The binder covered a surface of the DUF4468 domain-containing protein from Leyella stercorea made up of an exposed β-strand, a neighboring loop and parts of nearby helices. Effects on binding were estimated from modeled structures, and none has been tested experimentally.

Target sequence: MKKVLMFMAIMIAVVVQAKAQTDFTGFTISADGHYRATDGKDYIIYPFKGKSAKEIYSLICSNVSKVYNSPQSVMSTVENASVAIHAFADDILYQKSYLGIKFFYEGTYNLLIEIKDGRVKINAPSFGMQTGQSETINRTKTAENILSDFFDKKGRLKGNRVIWKPYAEQRINGIYKTLLGLDNTKDANNDW

Starting minibinder, 63 residues: SVENEKGILEILGETEEGDIITYKAKLVHKGIIYPQRIEVPKMNLTRYERLMLLLNLAISHVE

Structure prediction before any mutation:
């Protein structure tokens, strides 16, 4: 009896771990102007079953080179404990318009992955459009609050934001997937 | 740069590659700056007409 109950508990624990290994739900843009996990938190705990902090750290650092041409210019680390990214993208938002004209928005973003044996804490990204001066206006504001502007006073997505929101979410979550080695992309499509 | 009563589209760069013209620009609208990269298929328009079209589209996207 005791051995059967212990065996069942072990089997249940293994099944739970396997399910957690397959799900990266990512972040969505909330009406409060922040990226949020599906449970409303500003982070996701993601398991790396059987991996040490050192192995996870090495994996992430090697993957930074796949995303950025100059990793040293964007990456700050604490060895075996964290990887932070502060980077520029010229396509953080996207709007396709009339006659196939494409509008991409420029911005900076911050990512933070904290590492322990067997798991990471993936922090909600931050995003801001790059600050700049107008040649024609001496008072300027950045679109740093652009995410909260996606929603009206009733918390509903405004018209054209229905395109921006899924694009921005996919863009940022895709970077996290690549850094964590969770990207099941197109290795079979290239024979180089 | 081009402008209308609602905003200003400042052009910071212009490159042409194949049948696409790419602008690096800033939209200024209601005191907010939106830094952009705009990819435009070649059209039978003057440069001024093209930029005014882009300004009007950019404003419509953020209104």
């Amino acid at each position: 009896m005791k051995k059967v109950l212990m065996f069942m508990a072990i089997m249940i624990a293994v099944v739970v771990q396997a399910k957690a290994q397959t799900d990266f739900t990512g972040f969505t843009i909330s009406a409060d102007g922040h990226y949020r996990a599906t449970d409303g938190k500003d982070y996701i705990i993601y398991p790396f079953k059987g991996k040490s902090a050192k192995e996870i750290y090495s994996l992430i650092c090697s993957n930074v080179s796949k995303v950025y041409n100059s990793p040293q210019s964007v990456m700050s680390t604490v060895e075996n404990a964290s990887v932070a990214i502060h980077a520029f993208a010229d396509d953080i938002l996207y709007q396709k318009s009339y006659l196939g004209i494409k509008f991409f928005y420029e911005g900076t973003y911050n990512l933070l992955i904290e590492i322990k044996d067997g798991r990471v804490k993936i922090n909600a990204p931050s995003f801001g459009m790059q600050t700049g001066q107008s040649e024609t206006i001496n008072r300027t504001k950045t679109a740093e609050n652009i995410l909260s502007d996606f929603f009206d006073k009733k918390g509903r997505l405004k018209g054209n934001r229905v395109i921006w929101k899924p694009y921005a979410e996919q863009r940022i979550n895709g970077i996290y997937k690549t850094l964590l080695g969770l990207d099941n992309t197109k290795d079979a499509n290239n024979d180089w | 740069s081009v402008e209308n009563e609602k905003g200003i589209l400042e052009i910071l760069g212009e490159t042409e590659e194949g049948d696409i013209i790419t602008y690096k620009a800033k939209l200024v609208h209601k005191g907010i700056i939106y830094p952009q990269r705009i990819e435009v298929p070649k059209m039978n328009l003057t440069r001024y007409e093209r930029l005014m079209l882009l300004l009007n589209l950019a404003i419509s996207h953020v209104e």

The binder's fourth strand paired with the target strand through backbone hydrogen bonds to K102, F104 and E106. Its helix lay over the target's I101 and F103 and reached N160, R161 and W164. All mutations were in the binder, and each round was compared with the baseline, the best design up to that point.

Round 1 combined E to R at position 10 with I to N at position 38. E10, in the second strand, had hydrogen-bonded to the target's S134, E135 and T136, while I38, in the fourth, had rested on the target's F103. The variant underperformed heavily in silico, and no reliable pose emerged. A polar asparagine may have suited the aromatic F103 poorly, but the mutations were not tested separately.

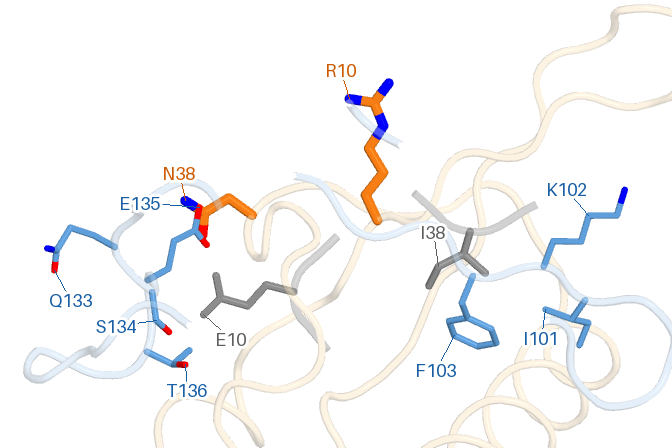
E to R at position 10 and I to N at position 38, overlaid on the earlier pose near target F103 and S134 to T136, with old side chains gray, new ones orange and target residues blue. Here and below, any dashes link polar atoms that lie close in one sampled model; the text goes by what most predictions agree on, which may be fewer bonds.

Round 2 tried V to F at position 40, where the valine in the fourth strand had contacted the target's I101. In silico the variant matched the baseline, which was retained. F40 met the same isoleucine, so the extra hydrophobic bulk apparently fitted without adding anything useful.

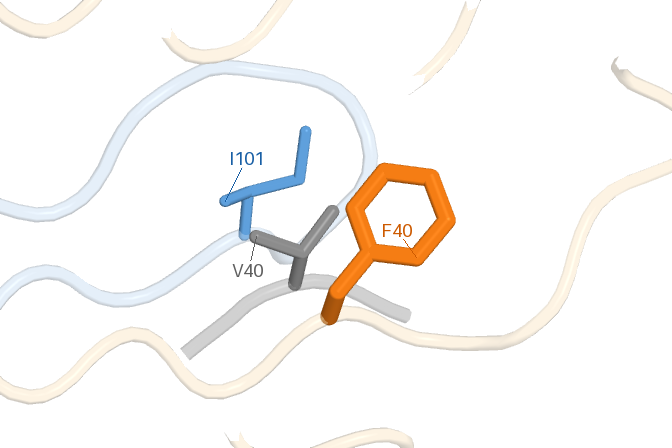
V to F at position 40, with target I101.

In round 3, K to Y at position 26 replaced a third-strand lysine that had hydrogen-bonded to the backbone of the target's Q133. Computed performance stayed about level, and the mutation was not kept. Y26 bonded to the backbone of the target's Q130 and lay against S134 and I137, perhaps trading one loop contact for others of similar worth.

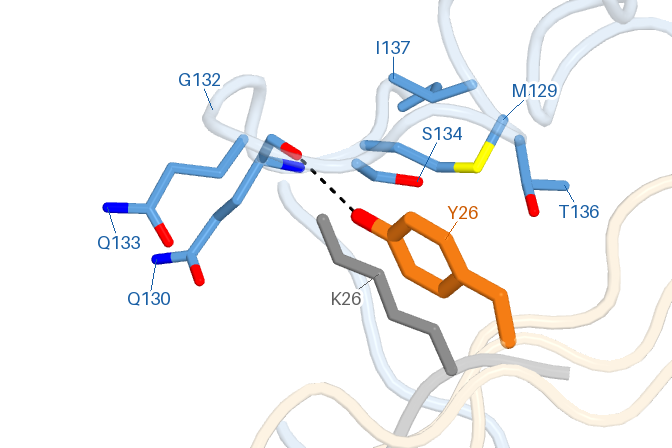
K to Y at position 26, with target Q130, Q133, S134 and I137.

Round 4 made the mutation E to P at position 39. The glutamate had paired its backbone with the target's K102 and laid its side chain on F104. This design underperformed by a wide margin in silico and could not be placed on the target with confidence. Proline lacks an amide hydrogen and fits β-strands badly, so it probably disrupted the pairing.

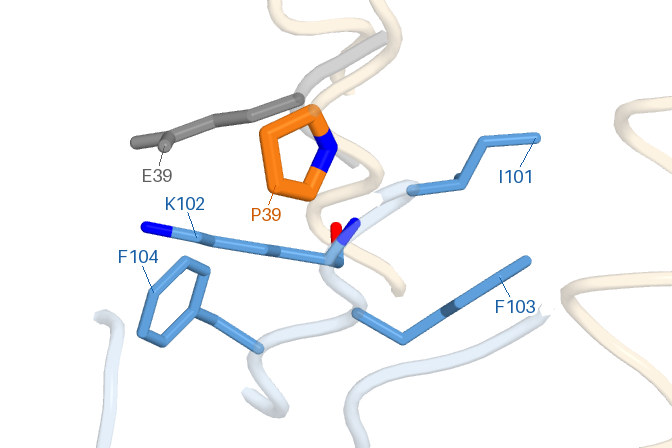
E to P at position 39, overlaid on the earlier pose beside target K102 and F104.

Round 5 introduced R to N at position 37, also in the paired strand. The arginine had formed a salt bridge with the target's D90 and met F104 through both backbone and side chain. The result underperformed in silico. N37 kept the backbone pairing and hydrogen-bonded to the target's E106 and the D90 backbone, but these bonds probably could not replace the salt bridge and the long side chain's cover of F104.

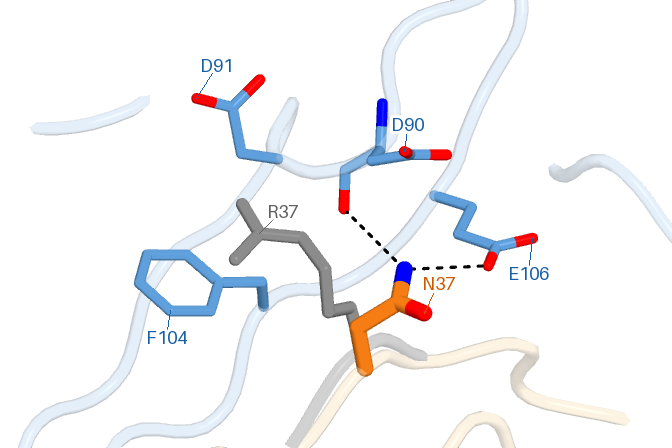
R to N at position 37, with target D90, F104 and E106.

Round 6 tested V to Q at position 62, at the end of the helix. V62 had leaned on the target's W164 and bonded through its backbone to R161. In silico, the glutamine version underperformed the baseline. Q62 still reached W164 and hydrogen-bonded to the target's Y105 and R161, which suggested that a compact nonpolar group was worth more here than added polar contacts.

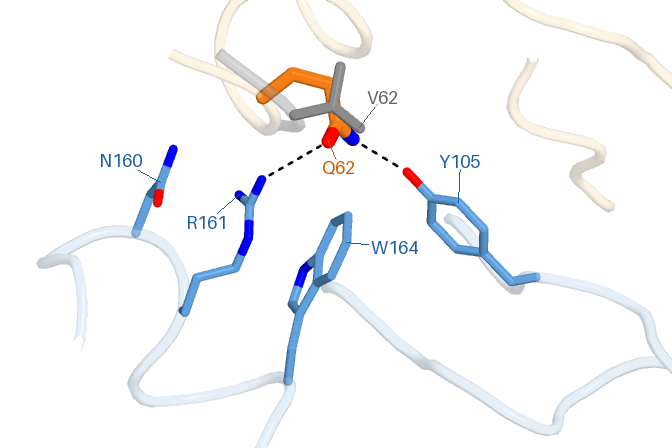
V to Q at position 62, with target Y105, R161 and W164.

For round 7, the mutation was A to K at position 58, a helix residue that had sat against the target's F103. It underperformed in silico. K58 touched F103 and hydrogen-bonded to the target's Y105, but the whole binder shifted, probably because a long, charged side chain did not fit the space alanine had occupied.

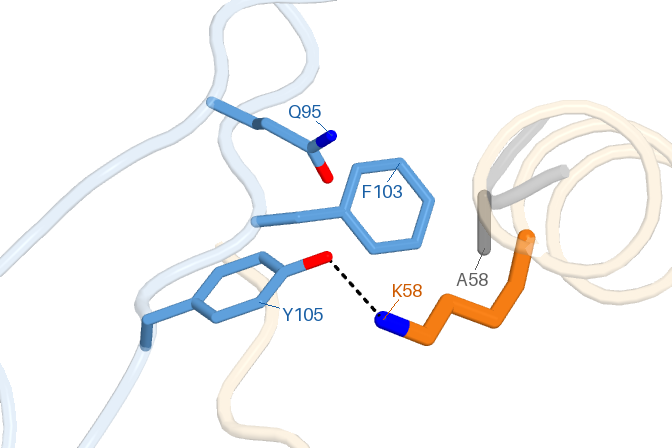
A to K at position 58, with target F103 and Y105.

Round 8 brought P to Y at position 41, where the proline at the end of the paired strand had contacted the target's G100 and I101. The variant outperformed in silico and became the baseline. Y41 only grazed G100, and the binder's M43 and A58 lost their contacts with the target's I101 and F103, respectively. The contacts therefore did not explain the gain; removing proline may have eased the strand's geometry.

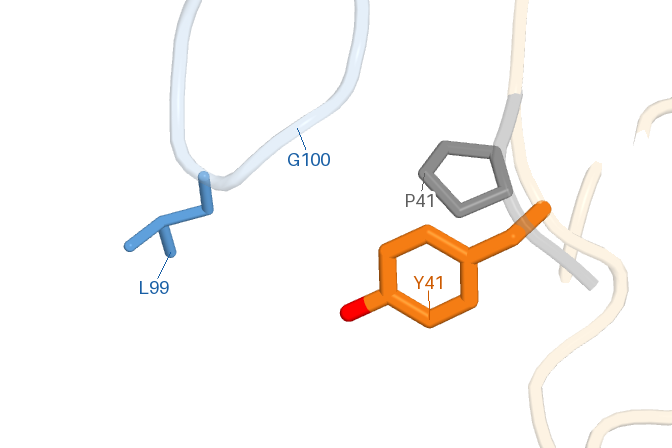
P to Y at position 41, with the old binder overlaid on the new pose near target L99 and G100.

Round 9 joined L to H at position 12, in the second strand, with L to S at position 53, in the helix. The leucines had only brushed the target, at Q133 and I101 respectively. The pair underperformed severely in silico, leaving no trustworthy pose. Such faint contacts hardly accounted for that, and either polar replacement may instead have disturbed the binder's own fold.

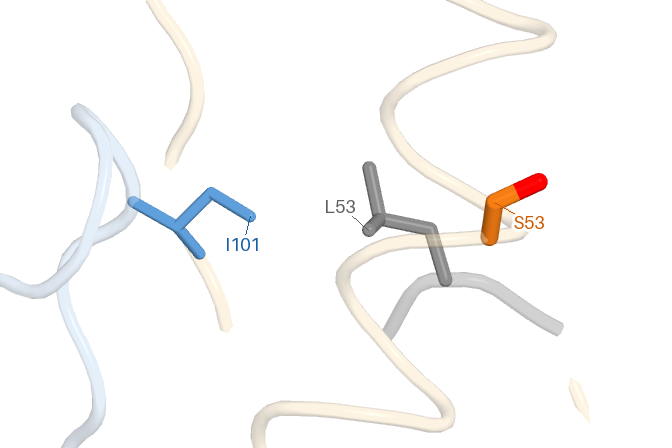
L to S at position 53, with target I101.

Round 10 paired E to Y at position 39 with E to Q at position 63. E39 had met the target's K102 and F104, while the terminal E63 had lain just within reach of G159 and N160. Together the mutations underperformed in silico. Y39 kept the backbone pairing and touched both K102 and F104, and Q63 made a backbone hydrogen bond with the target's N160. The binder's R37 lost its side-chain contact with F104, possibly crowded by the tyrosine, though this round could not assign the loss to either mutation.

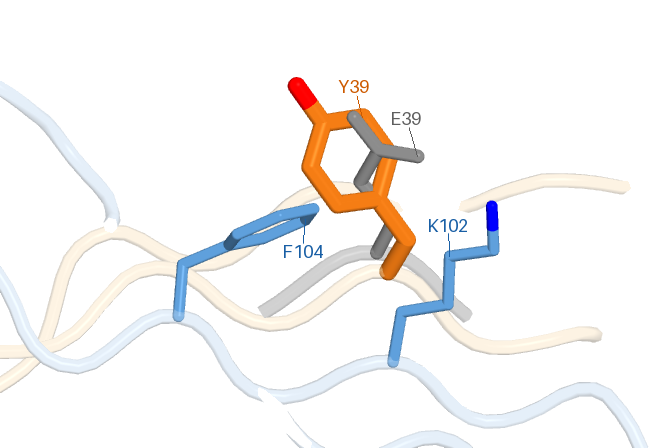
E to Y at position 39, with target K102 and F104.

In round 11, K to D at position 26 accompanied E to Q at position 63. In the baseline, K26 had only skimmed the target's T131 and G132, and E63 its G159 and N160. This combination outperformed in silico, and both mutations were carried forward. D26 lightly touched the target's Q133, and Q63 remained marginal. The contacts offered no clear explanation, and neither mutation could be credited alone.

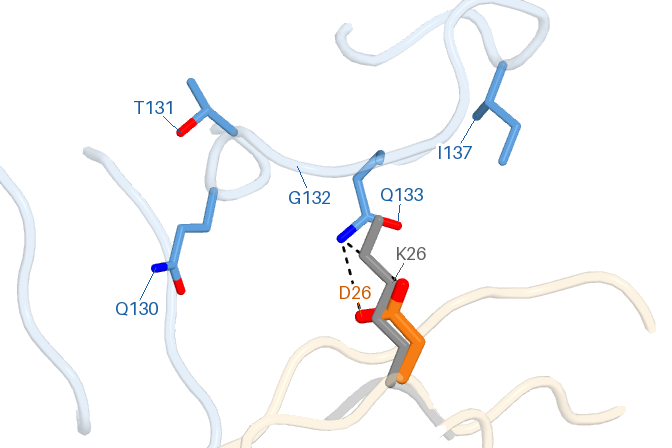
K to D at position 26, with target T131, G132 and Q133.

Round 12 applied E to Y at position 39 by itself, replacing the glutamate that lay along the target's K102 and F104. A large underperformance followed in silico. Y39 again paired with K102 and touched both residues, but the binder's Y34 and S60 lost hydrogen bonds to the target's R161 and N160, respectively. Glutamate's charge may have complemented K102 in a way tyrosine could not, although no salt bridge was modeled there.

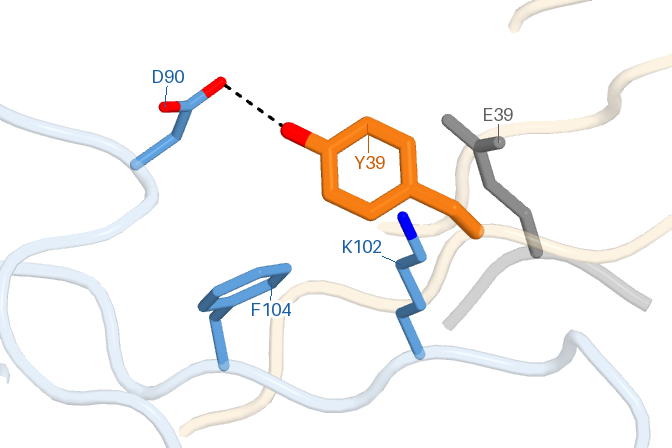
E to Y at position 39, with target D90, K102 and F104.

Round 13 combined K to F at position 24 with P to G at position 35. K24, in the third strand, had formed a salt bridge with the target's E106, and P35 had paired with the E106 backbone and contacted M129. The design greatly underperformed in silico, with no dependable placement on the target. Losing the charge pair, loosening the strand with glycine, or both could have been responsible.

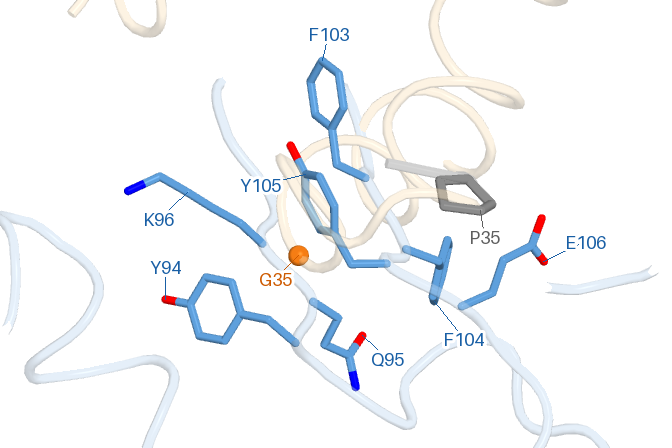
P to G at position 35, overlaid on the earlier pose near target F104, Y105 and E106.

Round 14 used E to D at position 39, shortening the side chain that had rested on the target's F104 beside the backbone bond to K102. In silico it underperformed sharply. D39 preserved the pairing but no longer reached F104. Taken with the proline and tyrosine results, this suggested that the position needed an ordinary strand backbone together with glutamate's combination of length and charge.

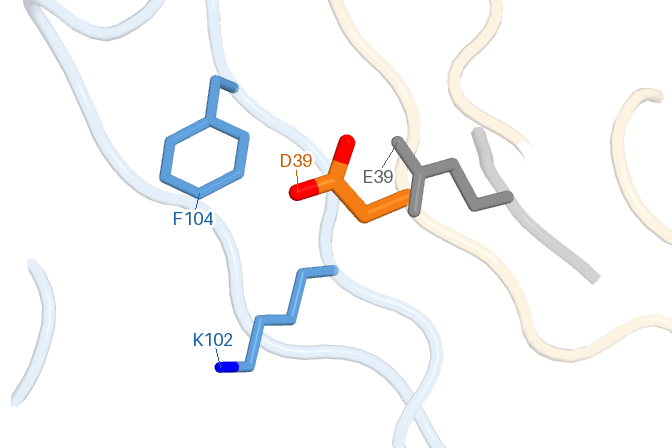
E to D at position 39, with target K102 and F104.

Round 15 examined I to V at position 32, where the fourth-strand isoleucine had contacted N145, I146 and D149 on a target helix. The variant neither outperformed nor underperformed appreciably in silico, so isoleucine stayed. V32 retained I146 and D149, implying that the contact with N145 mattered little.

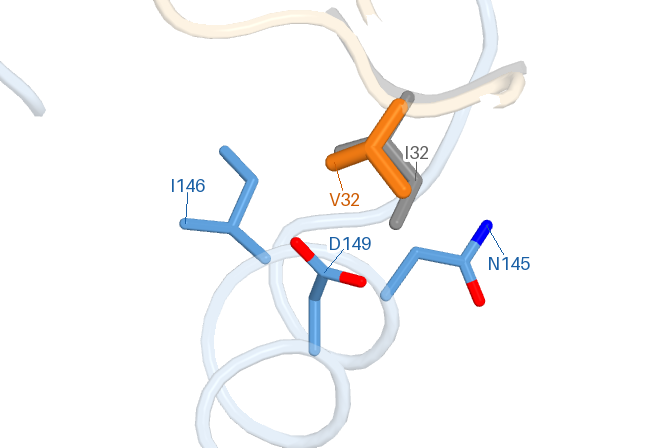
I to V at position 32, with target N145, I146 and D149.

Round 16 made the mutation L to F at position 12, whose leucine had no consistent target contact in the baseline. Phenylalanine outperformed it in silico and was kept. F12 settled on the target's G132, while the binder's D26 gained a hydrogen bond to T131 and P35 reached T142, although P35 lost its backbone bond to E106. Glycine leaves the loop backbone exposed, which probably gave the large, nonpolar ring a flat surface to cover.

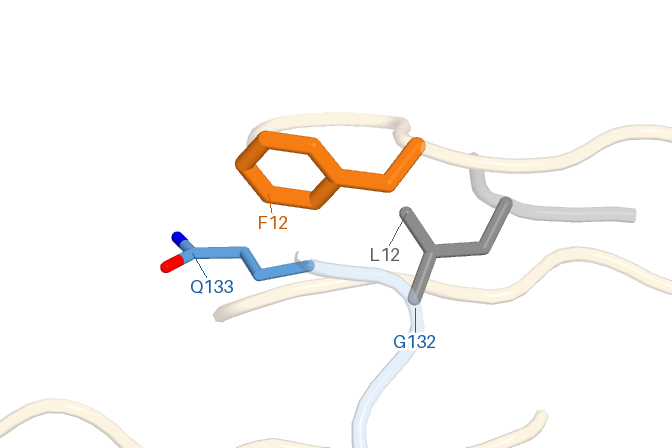
L to F at position 12, with target G132 and Q133.

The round 16 design was the best overall, carrying F12, D26, Y41 and Q63. It far outperformed the starting design in silico, and its interface was predicted with confidence.

Final sequence: SVENEKGILEIFGETEEGDIITYKADLVHKGIIYPQRIEVYKMNLTRYERLMLLLNLAISHVQ

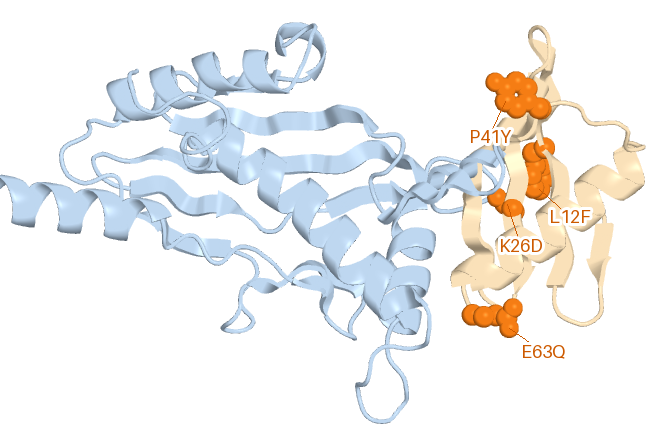
The whole final complex, with the target pale blue, the binder pale orange and side chains that differ from the start shown as orange spheres.

Overall, the predictions favored a binder strand paired with the target's K102 and F104, with arginine at position 37 to reach the acidic D90 and E106 and glutamate at 39 to lie on F104. Nonpolar binder residues I38, V40, L54 and L57 covered the target's I101 and F103, while Y34 and P35 met the adjoining helix and loop. The models also preferred a small residue at binder position 58, a compact hydrophobic one at 62 against the target's W164, tyrosine over proline at 41 and phenylalanine at 12 over the target's G132. Binder positions 26, 32 and 40 tolerated some variation. The predictions argued against proline, tyrosine or aspartate at 39, a short neutral side chain at 37, and long polar residues at 58 and 62, even when these added hydrogen bonds.